# Fitting a minibinder to an EVE domain protein

A leucine, ringed by side chains from two helices of the starting minibinder, stands out on this target, an EVE domain-containing protein from Vulcanisaeta sp.

Target sequence: MALDIPERSWIVAVTEDNYGVCIRNGIIGMKYRGLASKVNIGDGIIFYIKGRMELRDLWKIKGRWVGQDKPLWPDEVKEKSIIYKYRAEIEPLVRGVTKVEKLINELSFIKNKGKWSIYFIGELANLRRPIPRDDVKKIILRMRGEMNE

Starting binder: MKDESSAKKALSEDRKELKKFLKFLPDLPKSEIKELYNDFLENLRDIAEDEASSGSSSSSSSSEFIALAKEFKEQYKELLKKNQ

The two are predicted to dock like this:
Amino acid sequence: MALDIPERSWIVAVTEDNYGVCIRNGIIGMKYRGLASKVNIGDGIIFYIKGRMELRDLWKIKGRWVGQDKPLWPDEVKEKSIIYKYRAEIEPLVRGVTKVEKLINELSFIKNKGKWSIYFIGELANLRRPIPRDDVKKIILRMRGEMNE
Amino acid sequence: MKDESSAKKALSEDRKELKKFLKFLPDLPKSEIKELYNDFLENLRDIAEDEASSGSSSSSSSSEFIALAKEFKEQYKELLKKNQ
Repeated sequence: MALDIPERSWIVAVTEDNYGVCIRNGIIGMKYRGLASKVNIGDGIIFYIKGRMELRDLWKIKGRWVGQDKPLWPDEVKEKSIIYKYRAEIEPLVRGVTKVEKLINELSFIKNKGKWSIYFIGELANLRRPIPRDDVKKIILRMRGEMNE
Repeated sequence: MKDESSAKKALSEDRKELKKFLKFLPDLPKSEIKELYNDFLENLRDIAEDEASSGSSSSSSSSEFIALAKEFKEQYKELLKKNQ
């Protein structure tokens, strides 16, 4: 089965609750327009789930970034504030889950294996460079293997 | 619901992220420290420039990002000296 992996992909760190809203609504949010503009239509998104150390899914950016003034994610609703103002539609390419610990020695962008979490801290850290396409392939293979096991 | 309140919360969490990042930087190869520093600084600059050009009255947010970038630059210089 030929998988159409985007030329560029990004890891986005989210809480598990916010991830649920992203996948139910087909939407991703970012705090800053200056960072959102680095991520183009057709780019891939892999979610890193904070607190669970999991990589989930491959999604594709489907629509342009649009500023919104309505709370959507649980932390926004609870605090009655806008945190992730810039939002784009996404569509799923691959659904699955894998633990980062299984990939630490395989991913080329994780250059310090003992301090791997520095590569997944948050929006400022994650949106500095796209993930190498070969690393995305390794992540997707693990997601499919764990689902089949 | 005020943009100022949301901007202050976002900046507070970004400052925490940068502090955590700076804590772990000394454990990385020197070339990677330089690369990560430049990438982070570029992101902070892009945020500050975009917010300044948007016509919003949040110029304090732009100057806070500039101040954060300056603080980050100073800590990077200290990391380079320690890795001599």

That leucine is the target's L124. All structures and outcomes here are computed, not measured. Each variant carries replacements in the binder and is compared with the template, the best design so far.

## The charged rim and the binder's N-terminus

Q: Say we engineer D39->E into the binder. Is the prediction a gain, a loss or no real change in binding?

A: No real change is predicted. The longer acid, in helix 2, trades a salt bridge with target R129 for one with R128, apparently an even exchange. The template stays.

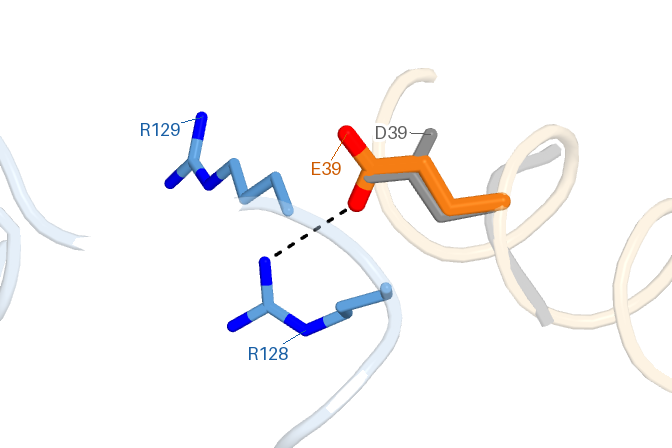
D39->E beside target R128 and R129, with the old side chain gray, the new one orange and target residues blue. These views use one predicted model apiece and draw its polar contacts as dashes; only those that persist from model to model count as bonds in the text.

Q: What does E35->Q do to predicted binding?

A: It leaves predicted binding about unchanged. The amide still rests against target R129 but gives up salt bridges to it and K111, so these seem dispensable. E35 stays.

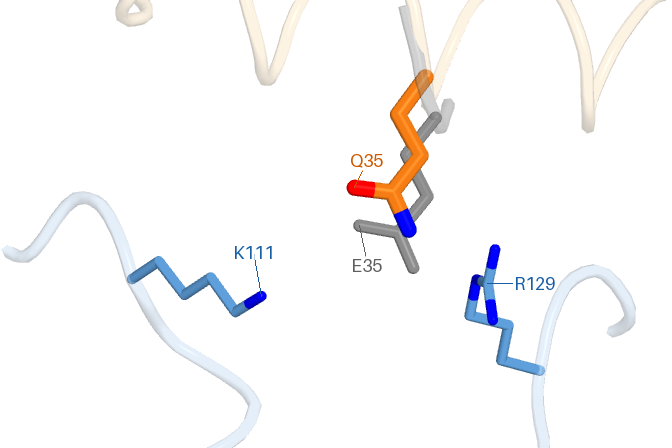
E35->Q near target K111 and R129.

Q: Is M1->S expected to enhance or reduce affinity?

A: It is expected to reduce it. The terminal methionine lies against target P71, K80, S81 and I82, which a small serine may be unable to cover. The variant cannot be placed reliably, so this explanation is tentative. M1 stays.

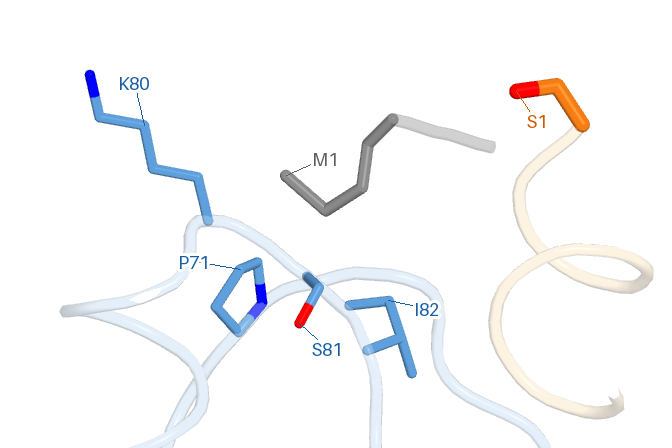
M1->S, laid onto the earlier design's pose, with target P71, K80, S81 and I82.

Q: Hypothetically, would E42->D make binding worse or better?

A: Neither, the prediction says. Binder E42 only grazes target K38, and the shorter aspartate makes no lasting contact, so there is probably little to lose. The template stays.

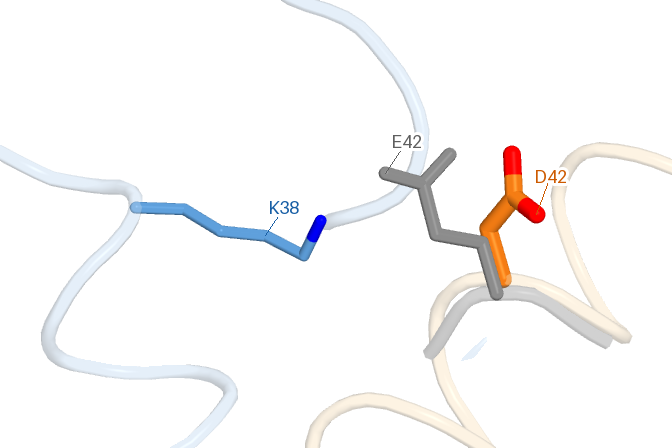
E42->D near target K38.

Q: Suppose we introduce D50->N. Gain, loss or no real change in modelled binding?

A: No real change. Asparagine keeps touching target G34 but loses the packing and salt bridge with R33, suggesting that charge is optional here. D50 stays.

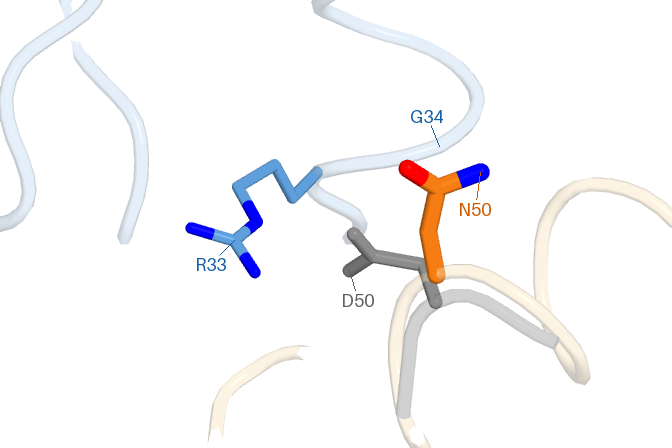
D50->N beside target R33 and G34.

Q: How does D27->Q affect computed binding?

A: It leaves it much the same. This helix 1 position still leans on target K115, but loses its salt bridge there and its backbone hydrogen bond to N112. Solvent-exposed ion pairs often contribute little, which may apply here. D27 stays.

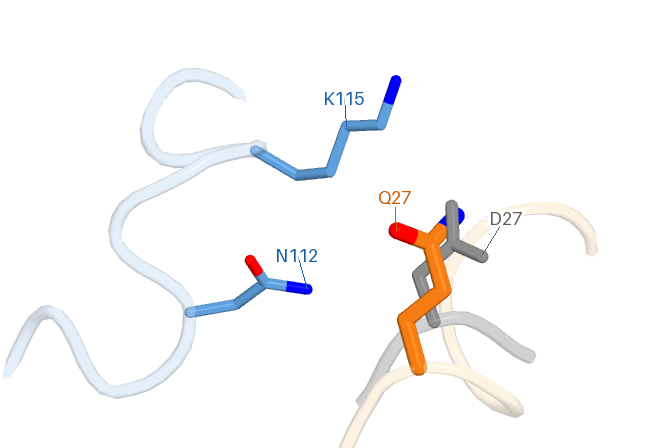
D27->Q near target N112 and K115.

## Around the target's L124 and Y119

Q: Are D14->N and L44->F together expected to enhance or reduce affinity?

A: They are expected to reduce it. In the template, D14 forms a salt bridge with target K31 and a hydrogen bond with Y32, while L44 sits against target L124. Lost charge or added bulk could be responsible, but the variant's pose is uncertain and neither replacement is tested alone. Both are dropped.

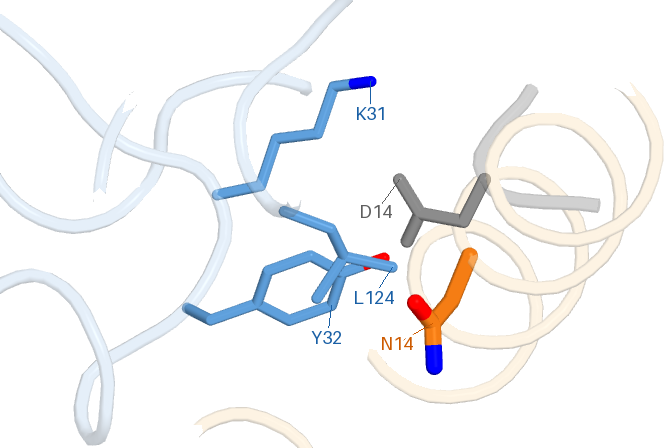
D14->N with target K31, Y32 and L124.

Q: Would L36->R make the modelled binder worse or better?

A: Far better, by the prediction. The helix 2 leucine rests on target R128, whereas arginine lies against Y119 and hydrogen-bonds to the backbone of A125. Binder E17, F21 and L28 also gain contacts, though a few others lapse. Arginine's reach and hydrogen-bonding tip probably outweigh the like charge of nearby target R129. This variant becomes the template.

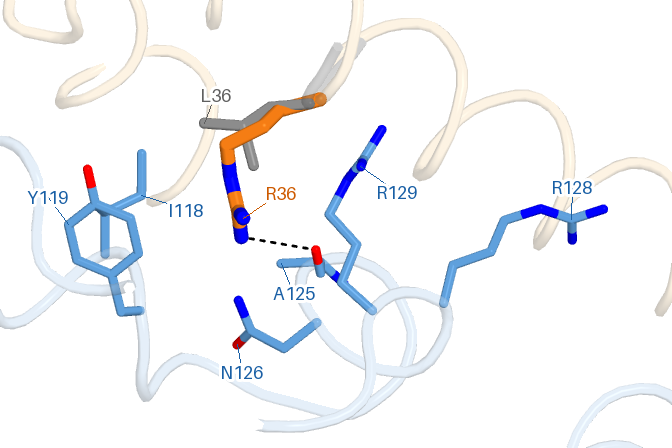
L36->R among target Y119, A125, R128 and R129.

Q: Say we build in E32->Q. Is a gain, a loss or no real change predicted?

A: A loss is predicted. Glutamine keeps the hydrogen bond to target Y119 and adds packing against K111, so the contacts offer no clear explanation. Perhaps negative charge helps among these basic surroundings. E32 stays.

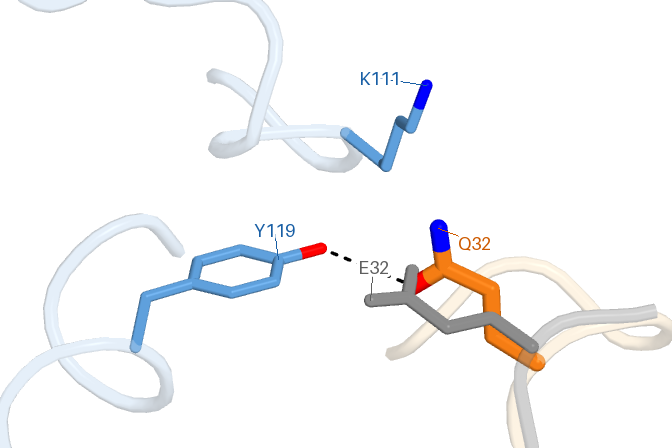
E32->Q beside target K111 and Y119.

## Along the binder's first helix

Q: What do A10->V and F24->V together do to predicted binding?

A: They impair it. Binder A10 merely brushes target K31 and Y32, while valine presses on both and on I83. V24 still meets target K115 and I118, with less surface than a ring offers. Crowding at one position or poorer coverage at the other might be responsible, and neither replacement is kept.

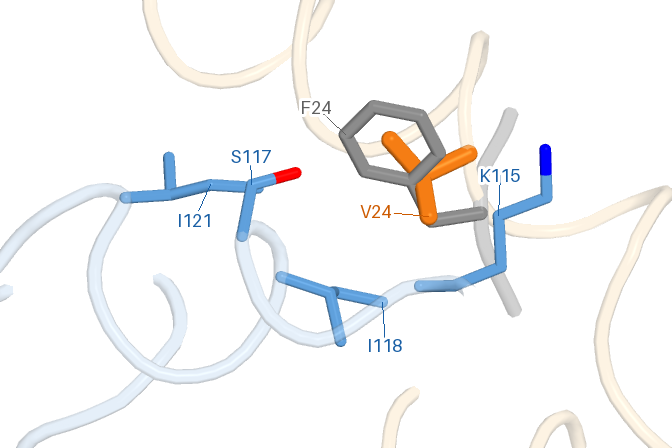
F24->V near target K115, S117, I118 and I121.

Q: Is F24->M expected to be affinity-enhancing or affinity-reducing?

A: It is expected to be reducing. Methionine retains target K115 and I118 and even reaches S117. Contacts alone do not explain this, but a flat, rigid ring may fit better than a flexible chain. F24 stays.

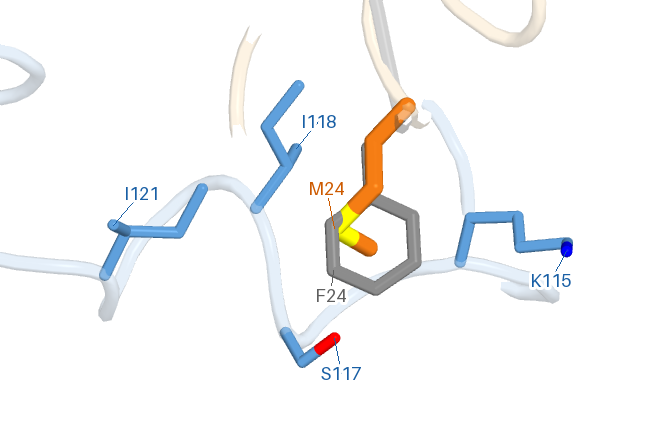
F24->M near target K115, S117, I118 and I121.

Q: Hypothetically, would E13->Q with K20->E make binding worse or better?

A: Better, in the prediction. E13 hardly reaches target K31, but glutamine, whose amide both donates and accepts, hydrogen-bonds to K31 and Y84. Position 20 stays against target I121, and its reversed charge may suit this largely basic site. Binder S6 and K9 also gain packing. Neither replacement can be credited alone, and both enter the template.

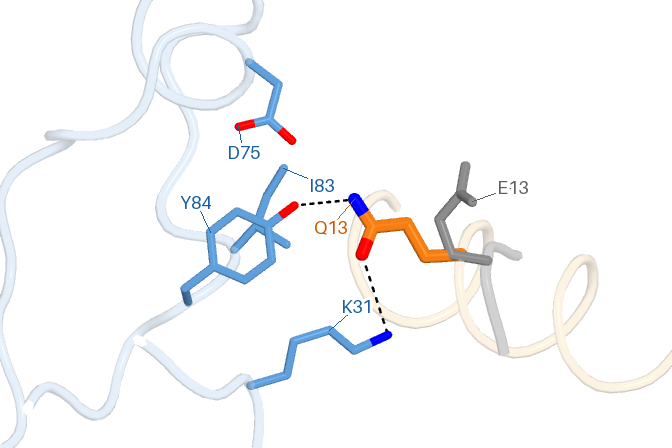
E13->Q among target K31, D75, I83 and Y84.

Q: Suppose we make F21->I. Gain, loss or no real change in computed binding?

A: A large computed loss. Phenylalanine spans target I118, I121 and A125, and isoleucine no longer reaches I118. Binder F40 also loses target L124 and A125, suggesting that the ring organizes a shared hydrophobic cluster. F21 stays.

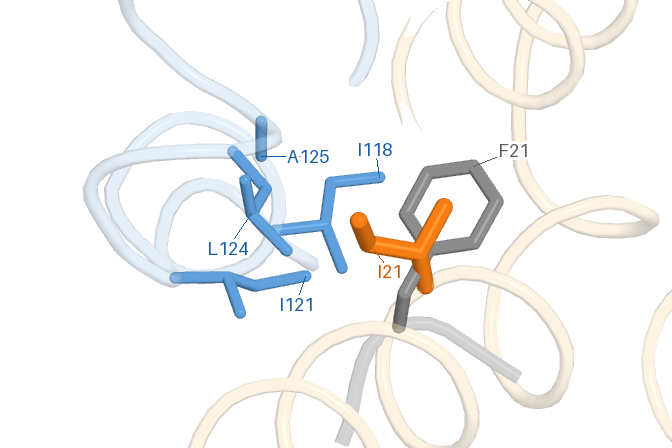
F21->I among target I118, I121, L124 and A125.

## Beside the target's R33

Q: What does S54->D do to modelled binding?

A: It leaves it about unchanged. Serine only skims target R33. Aspartate settles against it without forming a salt bridge, which evidently adds little. S54 stays.

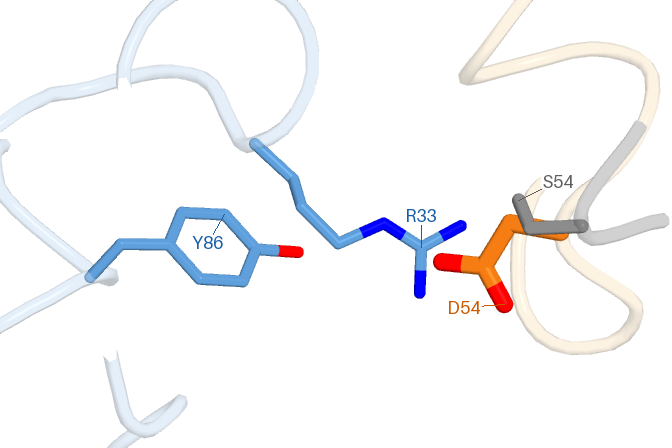
S54->D near target R33 and Y86.

Q: Is D50->F expected to raise or lower affinity?

A: It is expected to lower it greatly. The position leaves target R33 and G34 for K31 and Y32, and the whole pose shifts. New contacts form elsewhere, but binder Q13 loses its hydrogen bond to target K31. Since neutral asparagine is tolerated here, hydrophobic bulk is a likelier cause than lost charge. D50 stays.

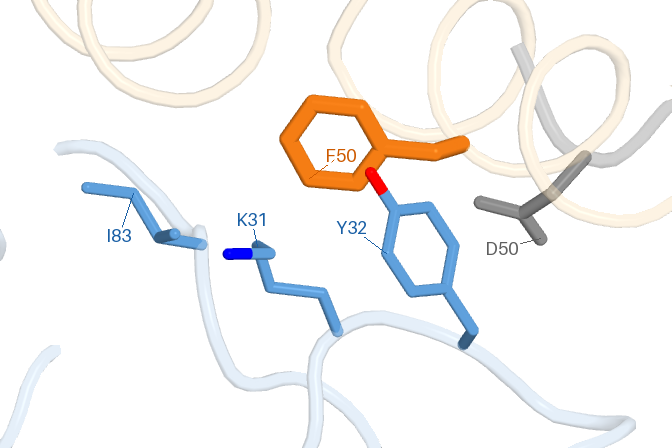
D50->F with target K31, Y32 and I83, the old binder laid onto the new pose.

## Side chains facing the target's backbone

Q: Would S6->D make predicted binding worse or better?

A: Worse. Aspartate preserves the hydrogen bond to the backbone of target I82 and adds contact with S81. However, binder K9 slips off target I83, and binder E17 off target I121. The larger, charged group may nudge helix 1, though the cause is unclear. S6 stays.

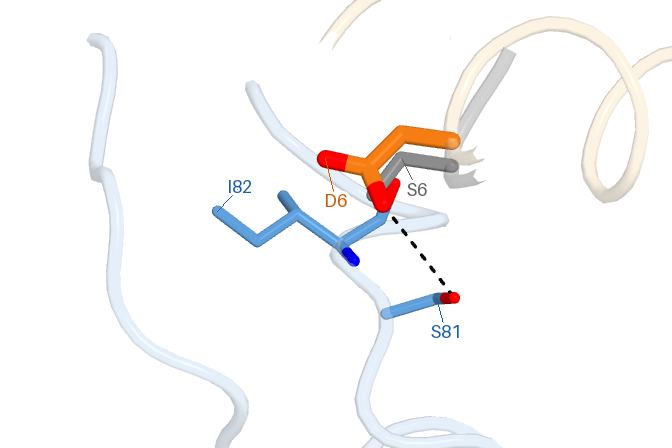
S6->D beside target S81 and I82.

Q: Say we engineer in E17->D. Is the prediction a gain, a loss or no real change?

A: A loss is predicted. Glutamate hydrogen-bonds to the backbone of target E123, L124 and A125. Aspartate still touches I121 and G122 but loses those bonds and the packing on L124, probably because it is one carbon too short. E17 stays.

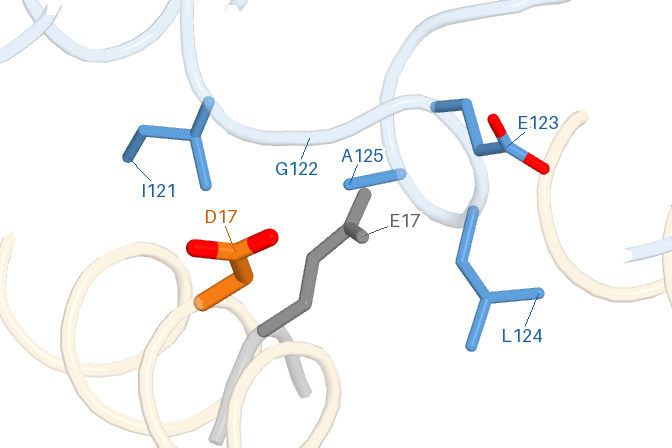
E17->D beside target I121, G122, E123, L124 and A125.

## What this target wants from a binder

The best design carries L36->R, E13->Q and K20->E. Its predicted binding is far better than the starting binder's, and its interface is modelled with confidence.

Final binder: MKDESSAKKALSQDRKELKEFLKFLPDLPKSEIKERYNDFLENLRDIAEDEASSGSSSSSSSSEFIALAKEFKEQYKELLKKNQ

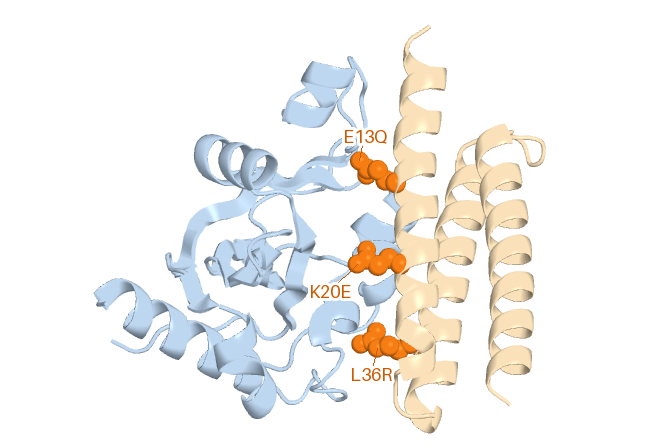
The final complex, with the target pale blue, the binder pale orange and side chains that differ from the start as orange spheres.

The predictions favor aromatic rings at binder positions 21 and 24 against target I118, with binder F40 and L44 covering target L124. Around this core they favor long polar side chains on the binder: glutamate at 17 to reach the target's backbone, and arginine at 36 and glutamate at 32 beside target Y119. Binder Q13 and E20 are favored as a pair, serine is preferred to aspartate at 6, and, less certainly, methionine to serine at 1.

Binder positions 27, 35, 39, 42 and 54 tolerate the polar replacements tried, and position 50 accepts either aspartate or asparagine. The predictions argue against shortening E17, removing either ring, neutralizing E32 or putting a bulky hydrophobe at 50, and against the pairs D14->N with L44->F and A10->V with F24->V.